A helical surface that mixes exposed hydrocarbon with amides, aromatic rings and charges poses a problem of balance: a binder must cover the nonpolar parts while replacing the hydrogen bonds that polar groups give up when water leaves. Here the surface belongs to a DUF2508 domain-containing protein from an unclassified Candidatus Epulonipiscium, and the binder is an antibody Fv. All structures and binding effects described come from computation rather than measurement.

Target sequence: MRKKKLMAIKKQEEIKLKQQVGEVQYNLATTLHKFENTTEPALLDYYTYSYKADQIKHGYLLNQLKQLYYN

Starting Fv: VH: EVQLVESGGGLVQPGGSLRLSCAASGFTFSDSNMHWVRQAPGKGLEWVASIYVSYHLDYYADSVKGRFTISADTSKNTAYLQMNSLRAEDTAVYYCARSNGKEPYAYPLGFAYWGQGTLVTVSS VL: DIQMTQSPSSLSASVGDRVTITCRASQDIGYLLAWYQQKPGKAPKLLIYSANKLESGVPSRFSGSRSGTDFTLTISSLQPEDFATYYCQQVTPLNQPFTFGQGTKVEIK

Computed backbone of the complex, before any changes:
């Protein structure tokens, strides 16, 4: 009973993390494309910082998934 | 040189099981995103399963969910597809593919490397 | 699930012709689309990723474009070696990922 509840909670968290990873991956690809298709200096700066921020978030979420798998 | 070699295909009865292997070389396997794609005779491409090897993060097409399991063994640089409860509609050439980008943690933007495929025939 | 509708299912064209193949996504996928070429008896070959980026080693006569959920592969001057079947593939992580279109067979007249 308790073990089944804990596995259900873990599975629910995995689904949530996978959704968050997907959103970040979508944003990374979209931001990269915008960066490569603009010449406006202010937009290039904005996309550069946005991309770097999302790279950090992506790595964080992937490590959370890895920890969930091994624990 | 990146190389992917599938093996383990063959003839199997409906309801049976088969394990496909994808031996990889020429790249860092543990950083890879590995995929299985199948093609029924005379038909189009169908994505089957994917794994982000370092994170054990796996995804499945609805048509195979619950029956197929993708896995990887980094000590052997090999990805696997365990296929259970096989059906006639699973008959196809099975390709493994790799889509690891130019940088670490890159999301697959396309499947850049493919094996030559292994035939699975599910027939009585 | 994201459906990828590819058209036409087949076409015939002469060497030197401009060929256009389209793929429509059932929902917004951004630029997360790839194009592949497959010749009989061979594994697929990646041509285009991120909707409009040419893979290394692919001839410049191939190009890709996006307008909303409509994607186009263009061959500017068809060559004899371009006889093949072409597939689009959405690669978004938001739903069932990596879904292929049904393919377009290009035959040389």
């Amino acid at each position: 009973m308790r073990k089944k509840k804990l596995m259900a909670i873990k599975k629910q968290e995995e689904i949530k993390l996978k959704q968050q990873v997907g959103e970040v991956q979508y944003n990374l690809a979209t931001t990269l494309h915008k960066f490569e298709n603009t010449t406006e200096p202010a937009l290039l700066d904005y996309y550069t910082y946005s991309y770097k921020a999302d790279q950090i978030k992506h790595g964080y979420l992937l490590n959370q998934l890895k920890q969930l798998y091994y624990n | 040189e990146v190389q992917l070699v599938e093996s383990g295909g063959g003839l199997v009865q409906p309801g049976g099981s088969l394990r496909l292997s994808c031996a990889a070389s020429g790249f860092t396997f543990s950083d890879s995103n590995m995929h299985w794609v199948r093609q029924a005779p005379g038909k189009g491409l169908e994505w089957v399963a994917s794994i982000y090897v370092s994170y054990h993060l796996d995804y499945y097409a609805d048509s195979v969910k619950g029956r197929f399991t993708i896995s990887a063994d980094t000590s052997k640089n090999t990805a696997y597809l365990q296929m259970n409860s096989l059906r006639a509609e699973d008959t196809a050439v099975y390709y493994c593919a790799r889509s690891n980008g130019k940088e670490p943690y890159a999301y697959p933007l396309g499947f850049a490397y493919w094996g030559q495929g292994t035939l699975v025939t599910v027939s009585s | 699930d994201i459906q990828m509708t590819q058209s036409p299912s087949s076409l015939s064209a002469s060497v030197g012709d401009r060929v256009t193949i389209t793929c429509r996504a059932s929902q917004d996928i951004g630029y997360l689309l790839a194009w592949y070429q497959q010749k009989p008896g061979k594994a697929p070959k990646l041509l285009i990723y991120s909707a409009n980026k040419l893979e290394s080693g692919v001839p410049s006569r191939f190009s890709g474009s996006r307008s909303g959920t409509d994607f186009t592969l263009t061959i500017s001057s068809l060559q004899p070696e371009d006889f093949a079947t072409y597939y689009c593939q959405q690669v978004t992580p938001l739903n069932q990922p990596f879904t292929f279109g049904q393919g377009t067979k290009v035959e040389i007249k």

Heavy-chain residues carry the prefix H:, light-chain residues L:, and target residues none; numbering runs sequentially along each chain. At the outset, CDR-H2 lies against K18, L62, L65, K66 and Y69, CDR-H3 reaches Q25 and L62, and the light chain spans G22 to E36. Each design is built on and compared with the incumbent, the best design so far.

The first design is H:Y107T, which replaces a CDR-H3 tyrosine resting against Q25. If this substitution is made, binding is predicted to be comparable, and the starting Fv remains the incumbent. The threonine only grazes Q25, while L:T92 picks up contact with Y26. In this setting the ring seems to contribute little, or its loss is offset.

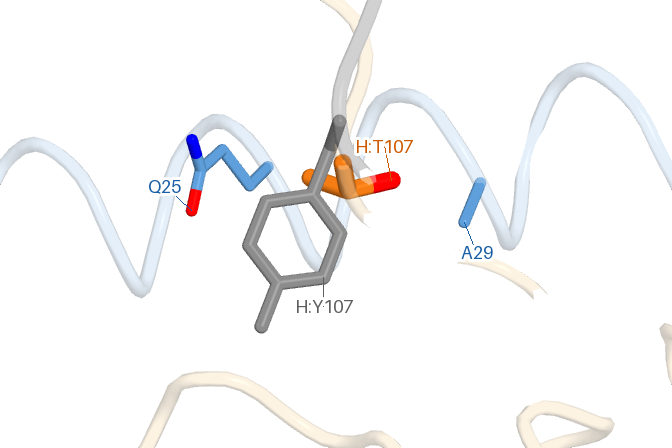
H:Y107T near Q25 and A29, with the old side chain gray, the new one orange and target residues blue. Only one of the repeated predictions is pictured each time, with dashes for its possible hydrogen bonds; the text goes by what most predictions agree on, which may be fewer bonds.

In CDR-L3, L:L94K exchanges a leucine lying against Y26 for a lysine. The computed effect on binding is beneficial, and this design becomes the incumbent. The lysine holds no persistent contact, so the contacts do not explain the gain. A positive charge may suit the neighborhood of E23, but no salt bridge is seen.

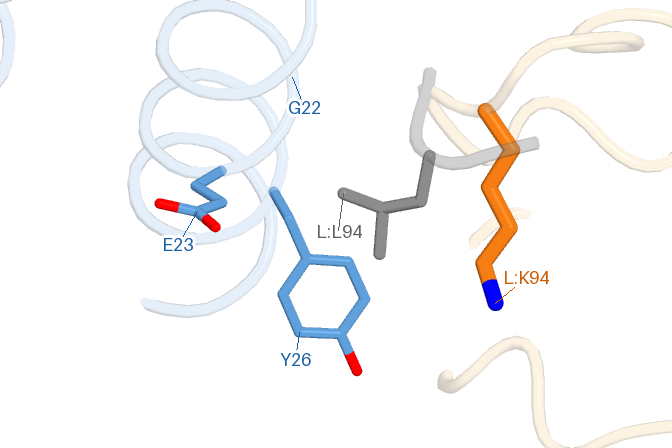
L:L94K beside G22, E23 and Y26.

H:Y105E + L:G30T + L:P93Y alters a tyrosine on L62, a glycine that skims Y26, and a proline against G22, Q25 and Y26. We would expect this variant to bind more strongly, and all three substitutions are carried forward. L:Y93 lies against V21 and Q25, with a backbone hydrogen bond to the latter. L:T30 meets Y26 and hydrogen-bonds to the target's T30, while H:E105 only brushes H58. Elsewhere, H:Y107 reaches L28 and H:S54 bonds to K66, though L:L32 leaves Y26. Fuller coverage of the helix is a plausible cause, but the credit cannot be divided.

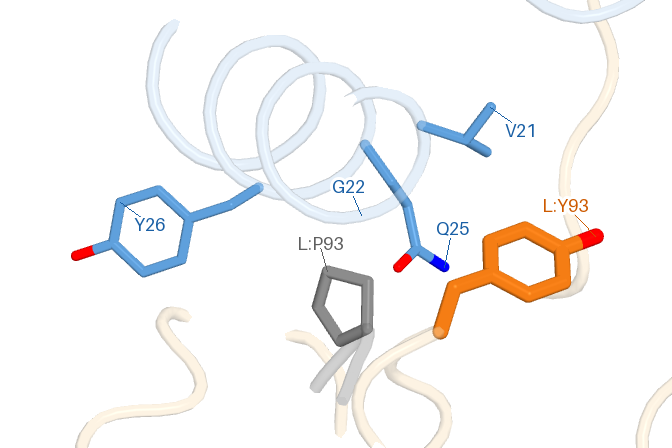
L:P93Y with V21, G22, Q25 and Y26.

H:Y59R + H:K102R replaces a CDR-H2 tyrosine that leans on K18 and a CDR-H3 lysine with no lasting contact. With both applied, modelled affinity goes up, and the pair joins the incumbent. H:R59 hydrogen-bonds to Q25, whose amide oxygen is a natural acceptor for a guanidinium group; H:R102 stays clear of the target. H:Y107 gains a hydrogen bond to Y51, and L:L32 and L:T92 meet Y26, while the H:S54 bond to K66 and the hold of L:D28 on Y26 lapse. The contacts point toward position 59, although this design does not isolate it.

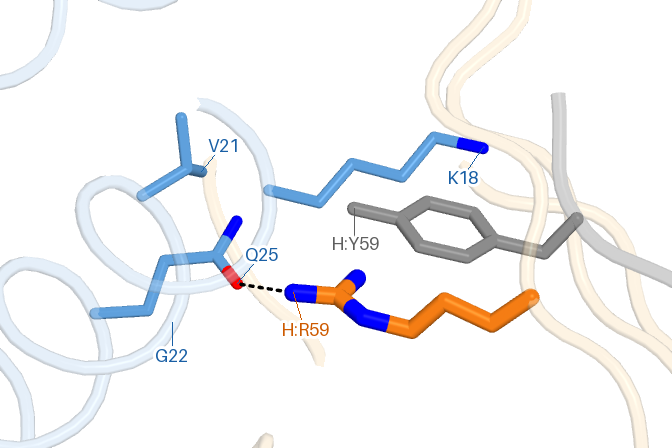
H:Y59R among K18, V21, G22 and Q25.

H:R59I puts a branched hydrocarbon in place of the arginine bonded to Q25. If it is made, binding is likely to be far poorer. The isoleucine finds no stable partner and the pose shifts, costing the H:D58 backbone bond to K18, the H:Y107 bond to Y51 and the contact of L:Y93 with Q25. The arginine may help hold the whole Fv in register.

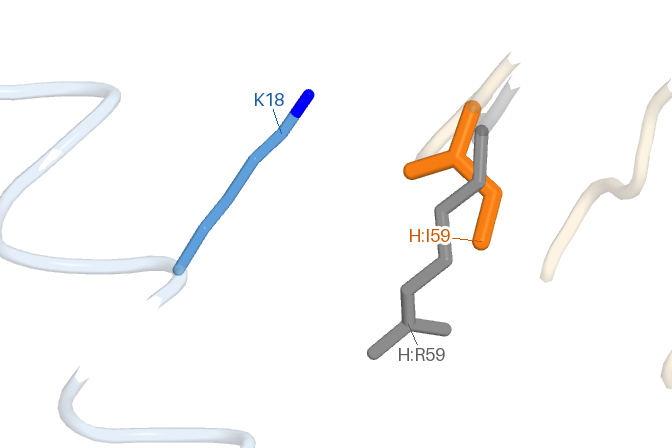
H:R59I near K18, with the old binder laid onto the new pose.

In CDR-L1, L:Y31N shrinks a tyrosine that sits against H33. The substitution is predicted to be beneficial and is kept. Asparagine preserves the contact and adds a hydrogen bond to H33. Its short amide, able to donate or accept, probably matches the imidazole better than the bulky phenol does.

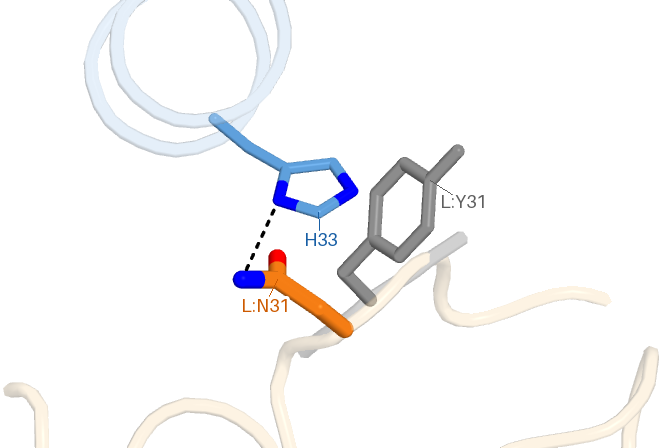
L:Y31N next to H33.

H:H56S removes the CDR-H2 imidazole that rests on Y69. For this variant we would expect weaker binding than the incumbent's. Serine makes no sustained contact, and a new one between H:L57 and V21 does not compensate. Ring-against-ring contact at this end of the site appears to be useful.

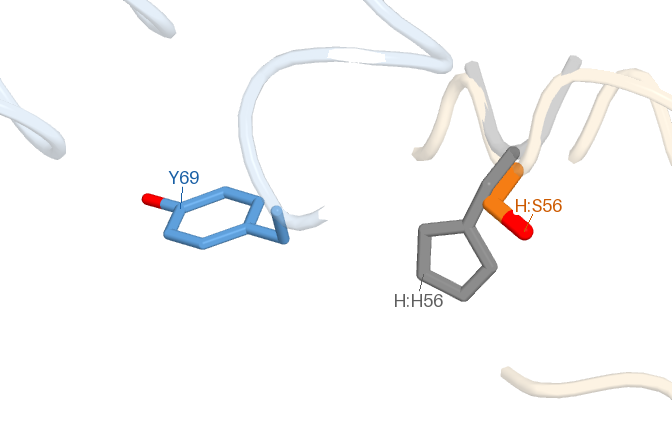
H:H56S next to Y69.

H:R59A trims the partner of Q25 to a methyl group. If it is applied, computed affinity goes down. Alanine has no steady contact, and the rest of the interface holds, which suggests that the arginine side chain contributes in its own right.

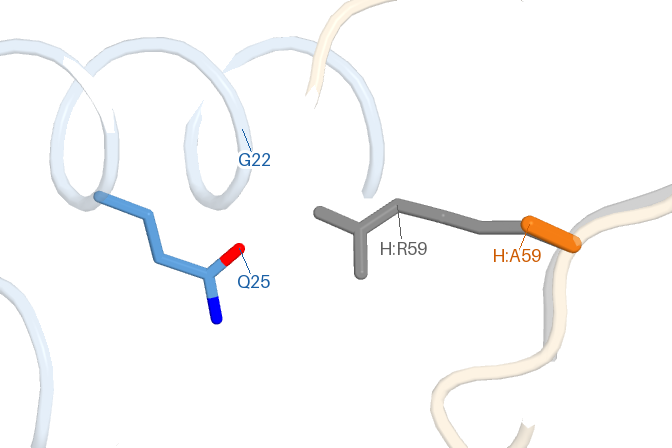
H:R59A with G22 and Q25.

H:Y55N + H:R59F changes both the tyrosine lying across L62 and K66 and the arginine at Q25. If the two are made together, binding is likely to be much poorer. Asparagine keeps only K66, and phenylalanine engages nothing steadily. H:Y52 takes up a hydrogen bond to Q25 and H:L57 reaches V21, apparently too little to make up the difference. Either substitution could bear much of the cost.

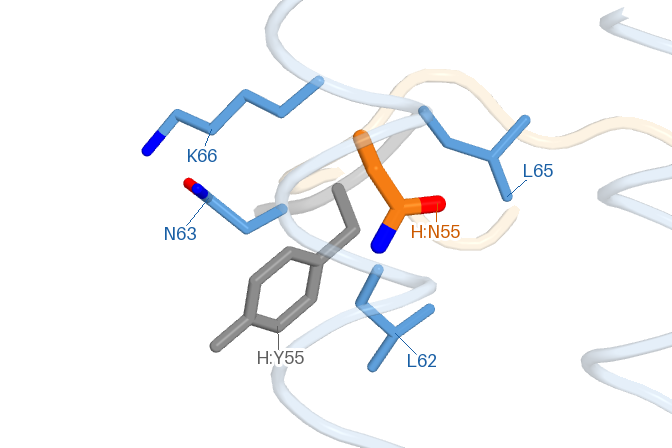
H:Y55N with L62, N63, L65 and K66.

H:Y55K alters that same tyrosine over L62 and K66 by itself. The modelled effect is strongly detrimental. Lysine retains L62 but loses K66. A flat ring can cover both a leucine and the methylenes of a lysine; a flexible chain presumably covers less, and here it also brings a like charge near K66.

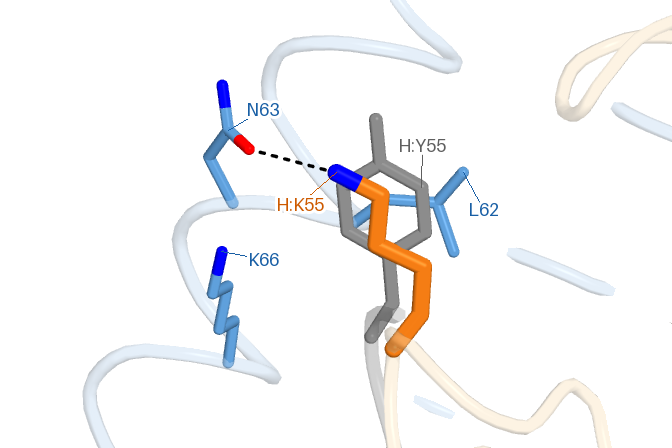
H:Y55K with L62, N63 and K66.

H:Y55N + L:Y93F again replaces the ring on L62 and K66, and takes the hydroxyl from the tyrosine now lying along G22, Q25 and Y26. We would expect far weaker binding than the incumbent's. L:F93 keeps all of the tyrosine's partners, whereas H:N55 touches L62 and bonds to its backbone but leaves K66. Suspicion falls on position 55, though a role for the missing hydroxyl is not excluded.

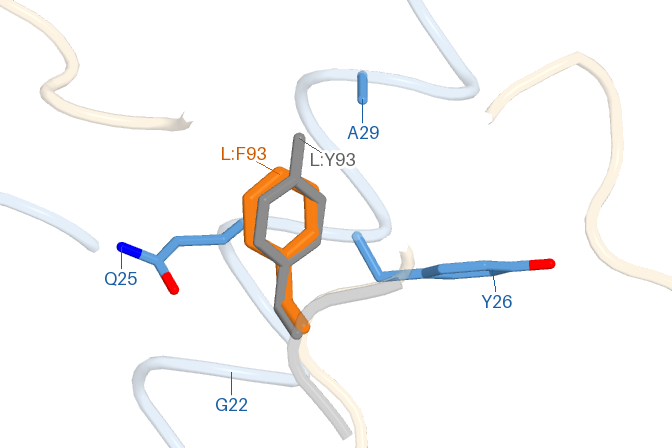
L:Y93F with G22, Q25, Y26 and A29.

H:Y52D + H:Y55F changes two tyrosines that share L62, the second also touching K66. With these applied, predicted affinity falls sharply. H:F55 keeps both partners, but H:D52 loses contact, and H:Y107 comes away from L28, A29 and Y51. L:R66 gains a hydrogen bond to H33. A carboxylate beside a leucine is the likelier liability, although neither substitution is tested alone.

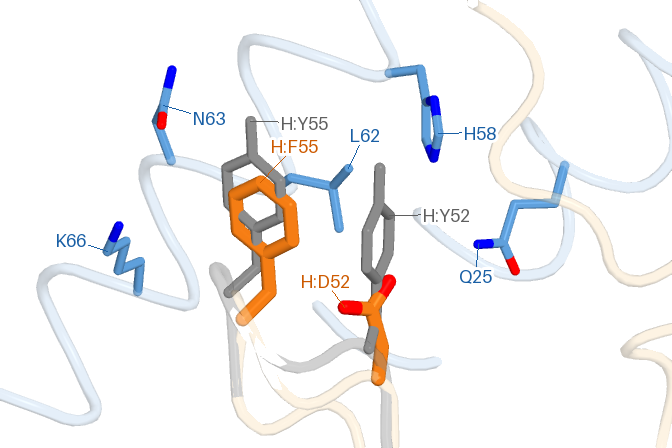
H:Y52D + H:Y55F with Q25, H58, L62, N63 and K66.

L:Y93L swaps the ring along G22, Q25 and Y26 for an aliphatic side chain. If it is made, binding is likely to be far poorer. Leucine touches only Q25, H:R59 turns from Q25 to the backbone of K18, and the H:Y107 bond to Y51 disappears. Glycine leaves a shallow space on a helix, and a broad ring probably fills the one at G22 better than a branched chain.

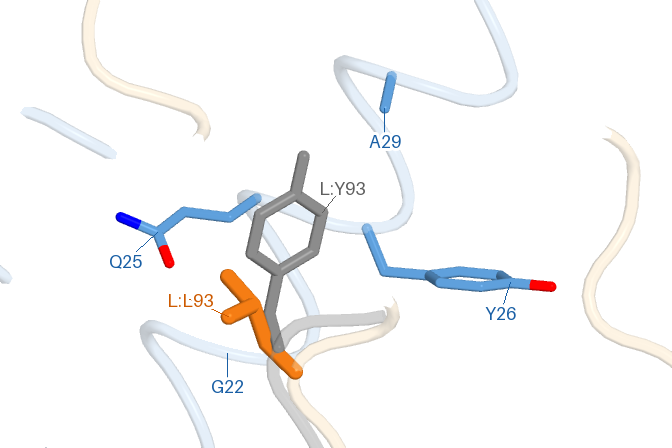
L:Y93L with G22, Q25, Y26 and A29.

H:Y52N + H:L57I + L:T92L replaces a tyrosine on L62, a leucine touching K18 and L65, and a threonine on Y26. The combination is predicted to be severely detrimental. No reliable binding arrangement emerges, so new contacts cannot be read and the loss cannot be assigned to any one substitution.

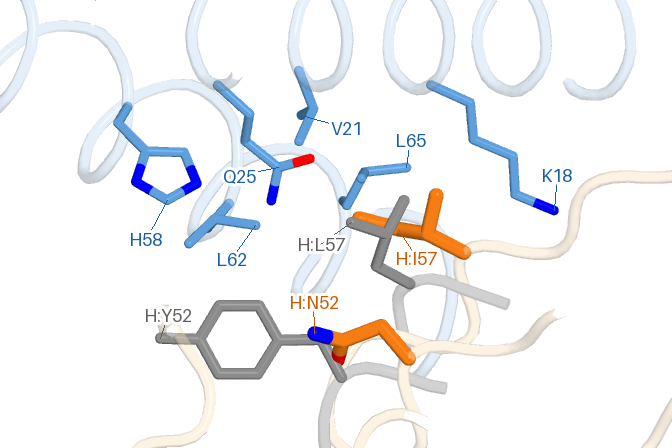
H:Y52N + H:L57I with K18, V21, Q25, H58, L62 and L65.

L:Y93D introduces a carboxylate where the tyrosine covers G22, Q25 and Y26. We would expect this variant to bind much more weakly. Aspartate makes no lasting contact, and H:Y107 loses L28 and Y51. Short and strongly hydrated, it seems unable to stand in for the ring; as with leucine, the disturbance extends to the heavy chain.

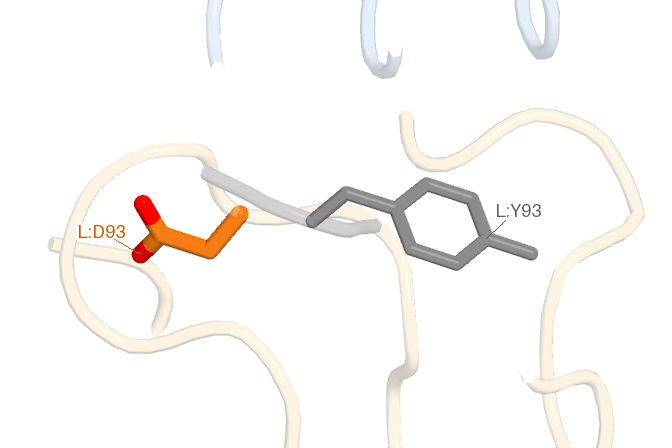
L:Y93D, with the old binder laid onto the new pose and no target residue near enough to draw.

H:S54G + H:R59K changes a serine that just brushes K66 and the arginine bonded to Q25. If both are applied, modelled affinity drops steeply. Glycine still skims K66, but lysine finds no steady partner; the H:D58 backbone bond to K18 is lost, as is the hold of H:Y107 on L28 and Y51. Positive charge alone seems not to replace the reach and donor geometry of arginine, though glycine may also loosen the loop.

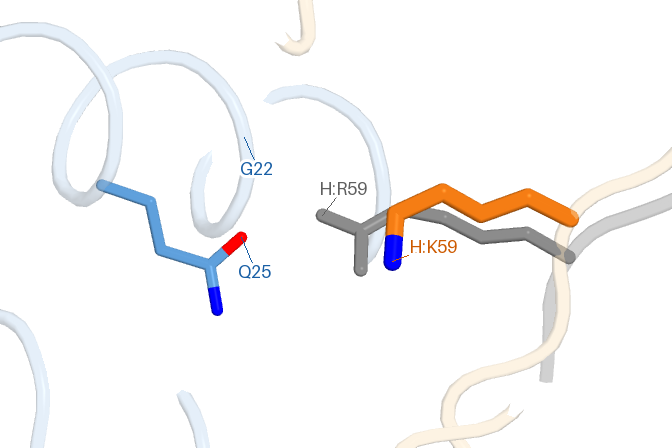
H:R59K with G22 and Q25.

L:N31L replaces the asparagine that touches and hydrogen-bonds to H33 with a nonpolar residue of similar shape. If it is made, binding is likely to be poorer. Leucine still rests on H33 but cannot bond to it, and added contact between L:T30 and Y26 does not make up for this. Together with the original tyrosine, this suggests that the hydrogen bond is what distinguishes asparagine.

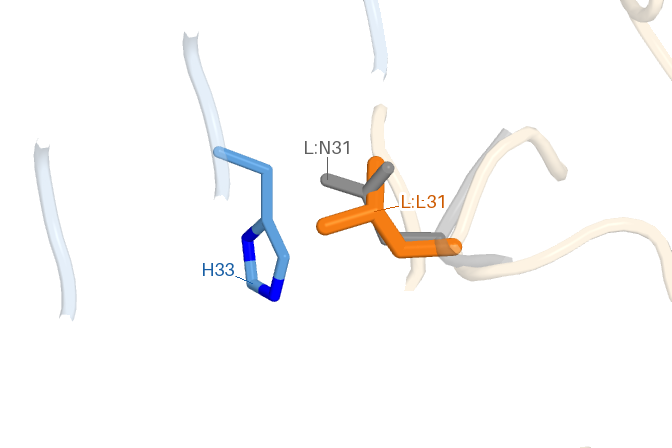
L:N31L next to H33.

H:L57D places a charge on the side chain that lies against K18 and L65. Its computed effect is strongly detrimental. Aspartate keeps L65 but forms no salt bridge with K18. H:R59 moves from Q25 to K18, H:Y107 loses Y51, and L:Y93 loses Y26. This position evidently faces the hydrocarbon part of the lysine, where a carboxylate would be costly to strip of water.

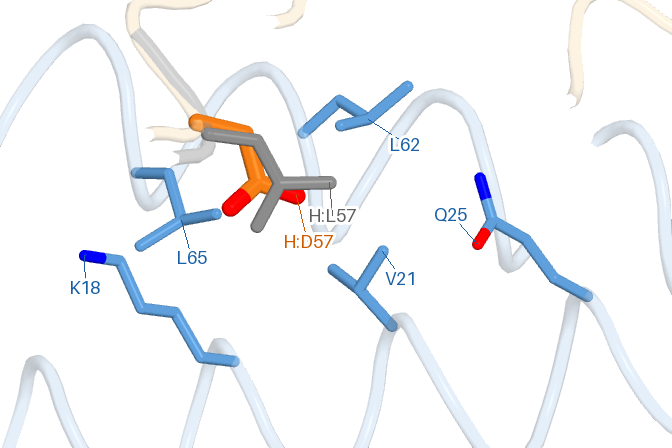
H:L57D with K18, V21, Q25, L62 and L65.

The best design overall is the incumbent established by L:Y31N, which also carries H:Y59R, H:K102R, H:Y105E, L:G30T, L:P93Y and L:L94K. It is predicted to bind far better than the starting Fv, and its interface is modelled with confidence.

Final Fv: VH: EVQLVESGGGLVQPGGSLRLSCAASGFTFSDSNMHWVRQAPGKGLEWVASIYVSYHLDRYADSVKGRFTISADTSKNTAYLQMNSLRAEDTAVYYCARSNGREPEAYPLGFAYWGQGTLVTVSS VL: DIQMTQSPSSLSASVGDRVTITCRASQDITNLLAWYQQKPGKAPKLLIYSANKLESGVPSRFSGSRSGTDFTLTISSLQPEDFATYYCQQVTYKNQPFTFGQGTKVEIK

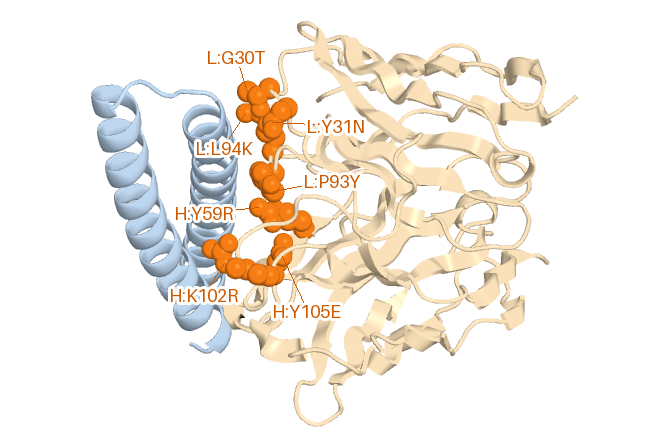
The whole final complex, with the target pale blue, the binder pale orange and side chains that differ from the start as orange spheres.

For this target, the predictions favor rings and hydrocarbon over the exposed nonpolar surfaces: tyrosine at H:55 across L62 and K66, histidine at H:56 against Y69, leucine at H:57 against K18 and L65, and tyrosine at L:93 along G22, Q25 and Y26. Tyrosine at H:52 also covers L62, though it is only ever changed in combination. The polar groups call for well-placed hydrogen-bonding partners, arginine at H:59 for Q25 and asparagine at L:31 for H33. H:Y107 is replaceable in the starting Fv, but its later bond to Y51 vanishes in many of the poorest designs. The salt bridges from H:D58 to K18 and from L:K53 to E36 persist untested, and lysine is preferred to leucine at L:94, where it lies against Y26 in the final model.

The predictions argue against carboxylates at H:57 and L:93, a like charge beside K66, and nonpolar replacements for the partners of Q25 and H33. They also discourage giving up the rings at H:55, H:56 and L:93.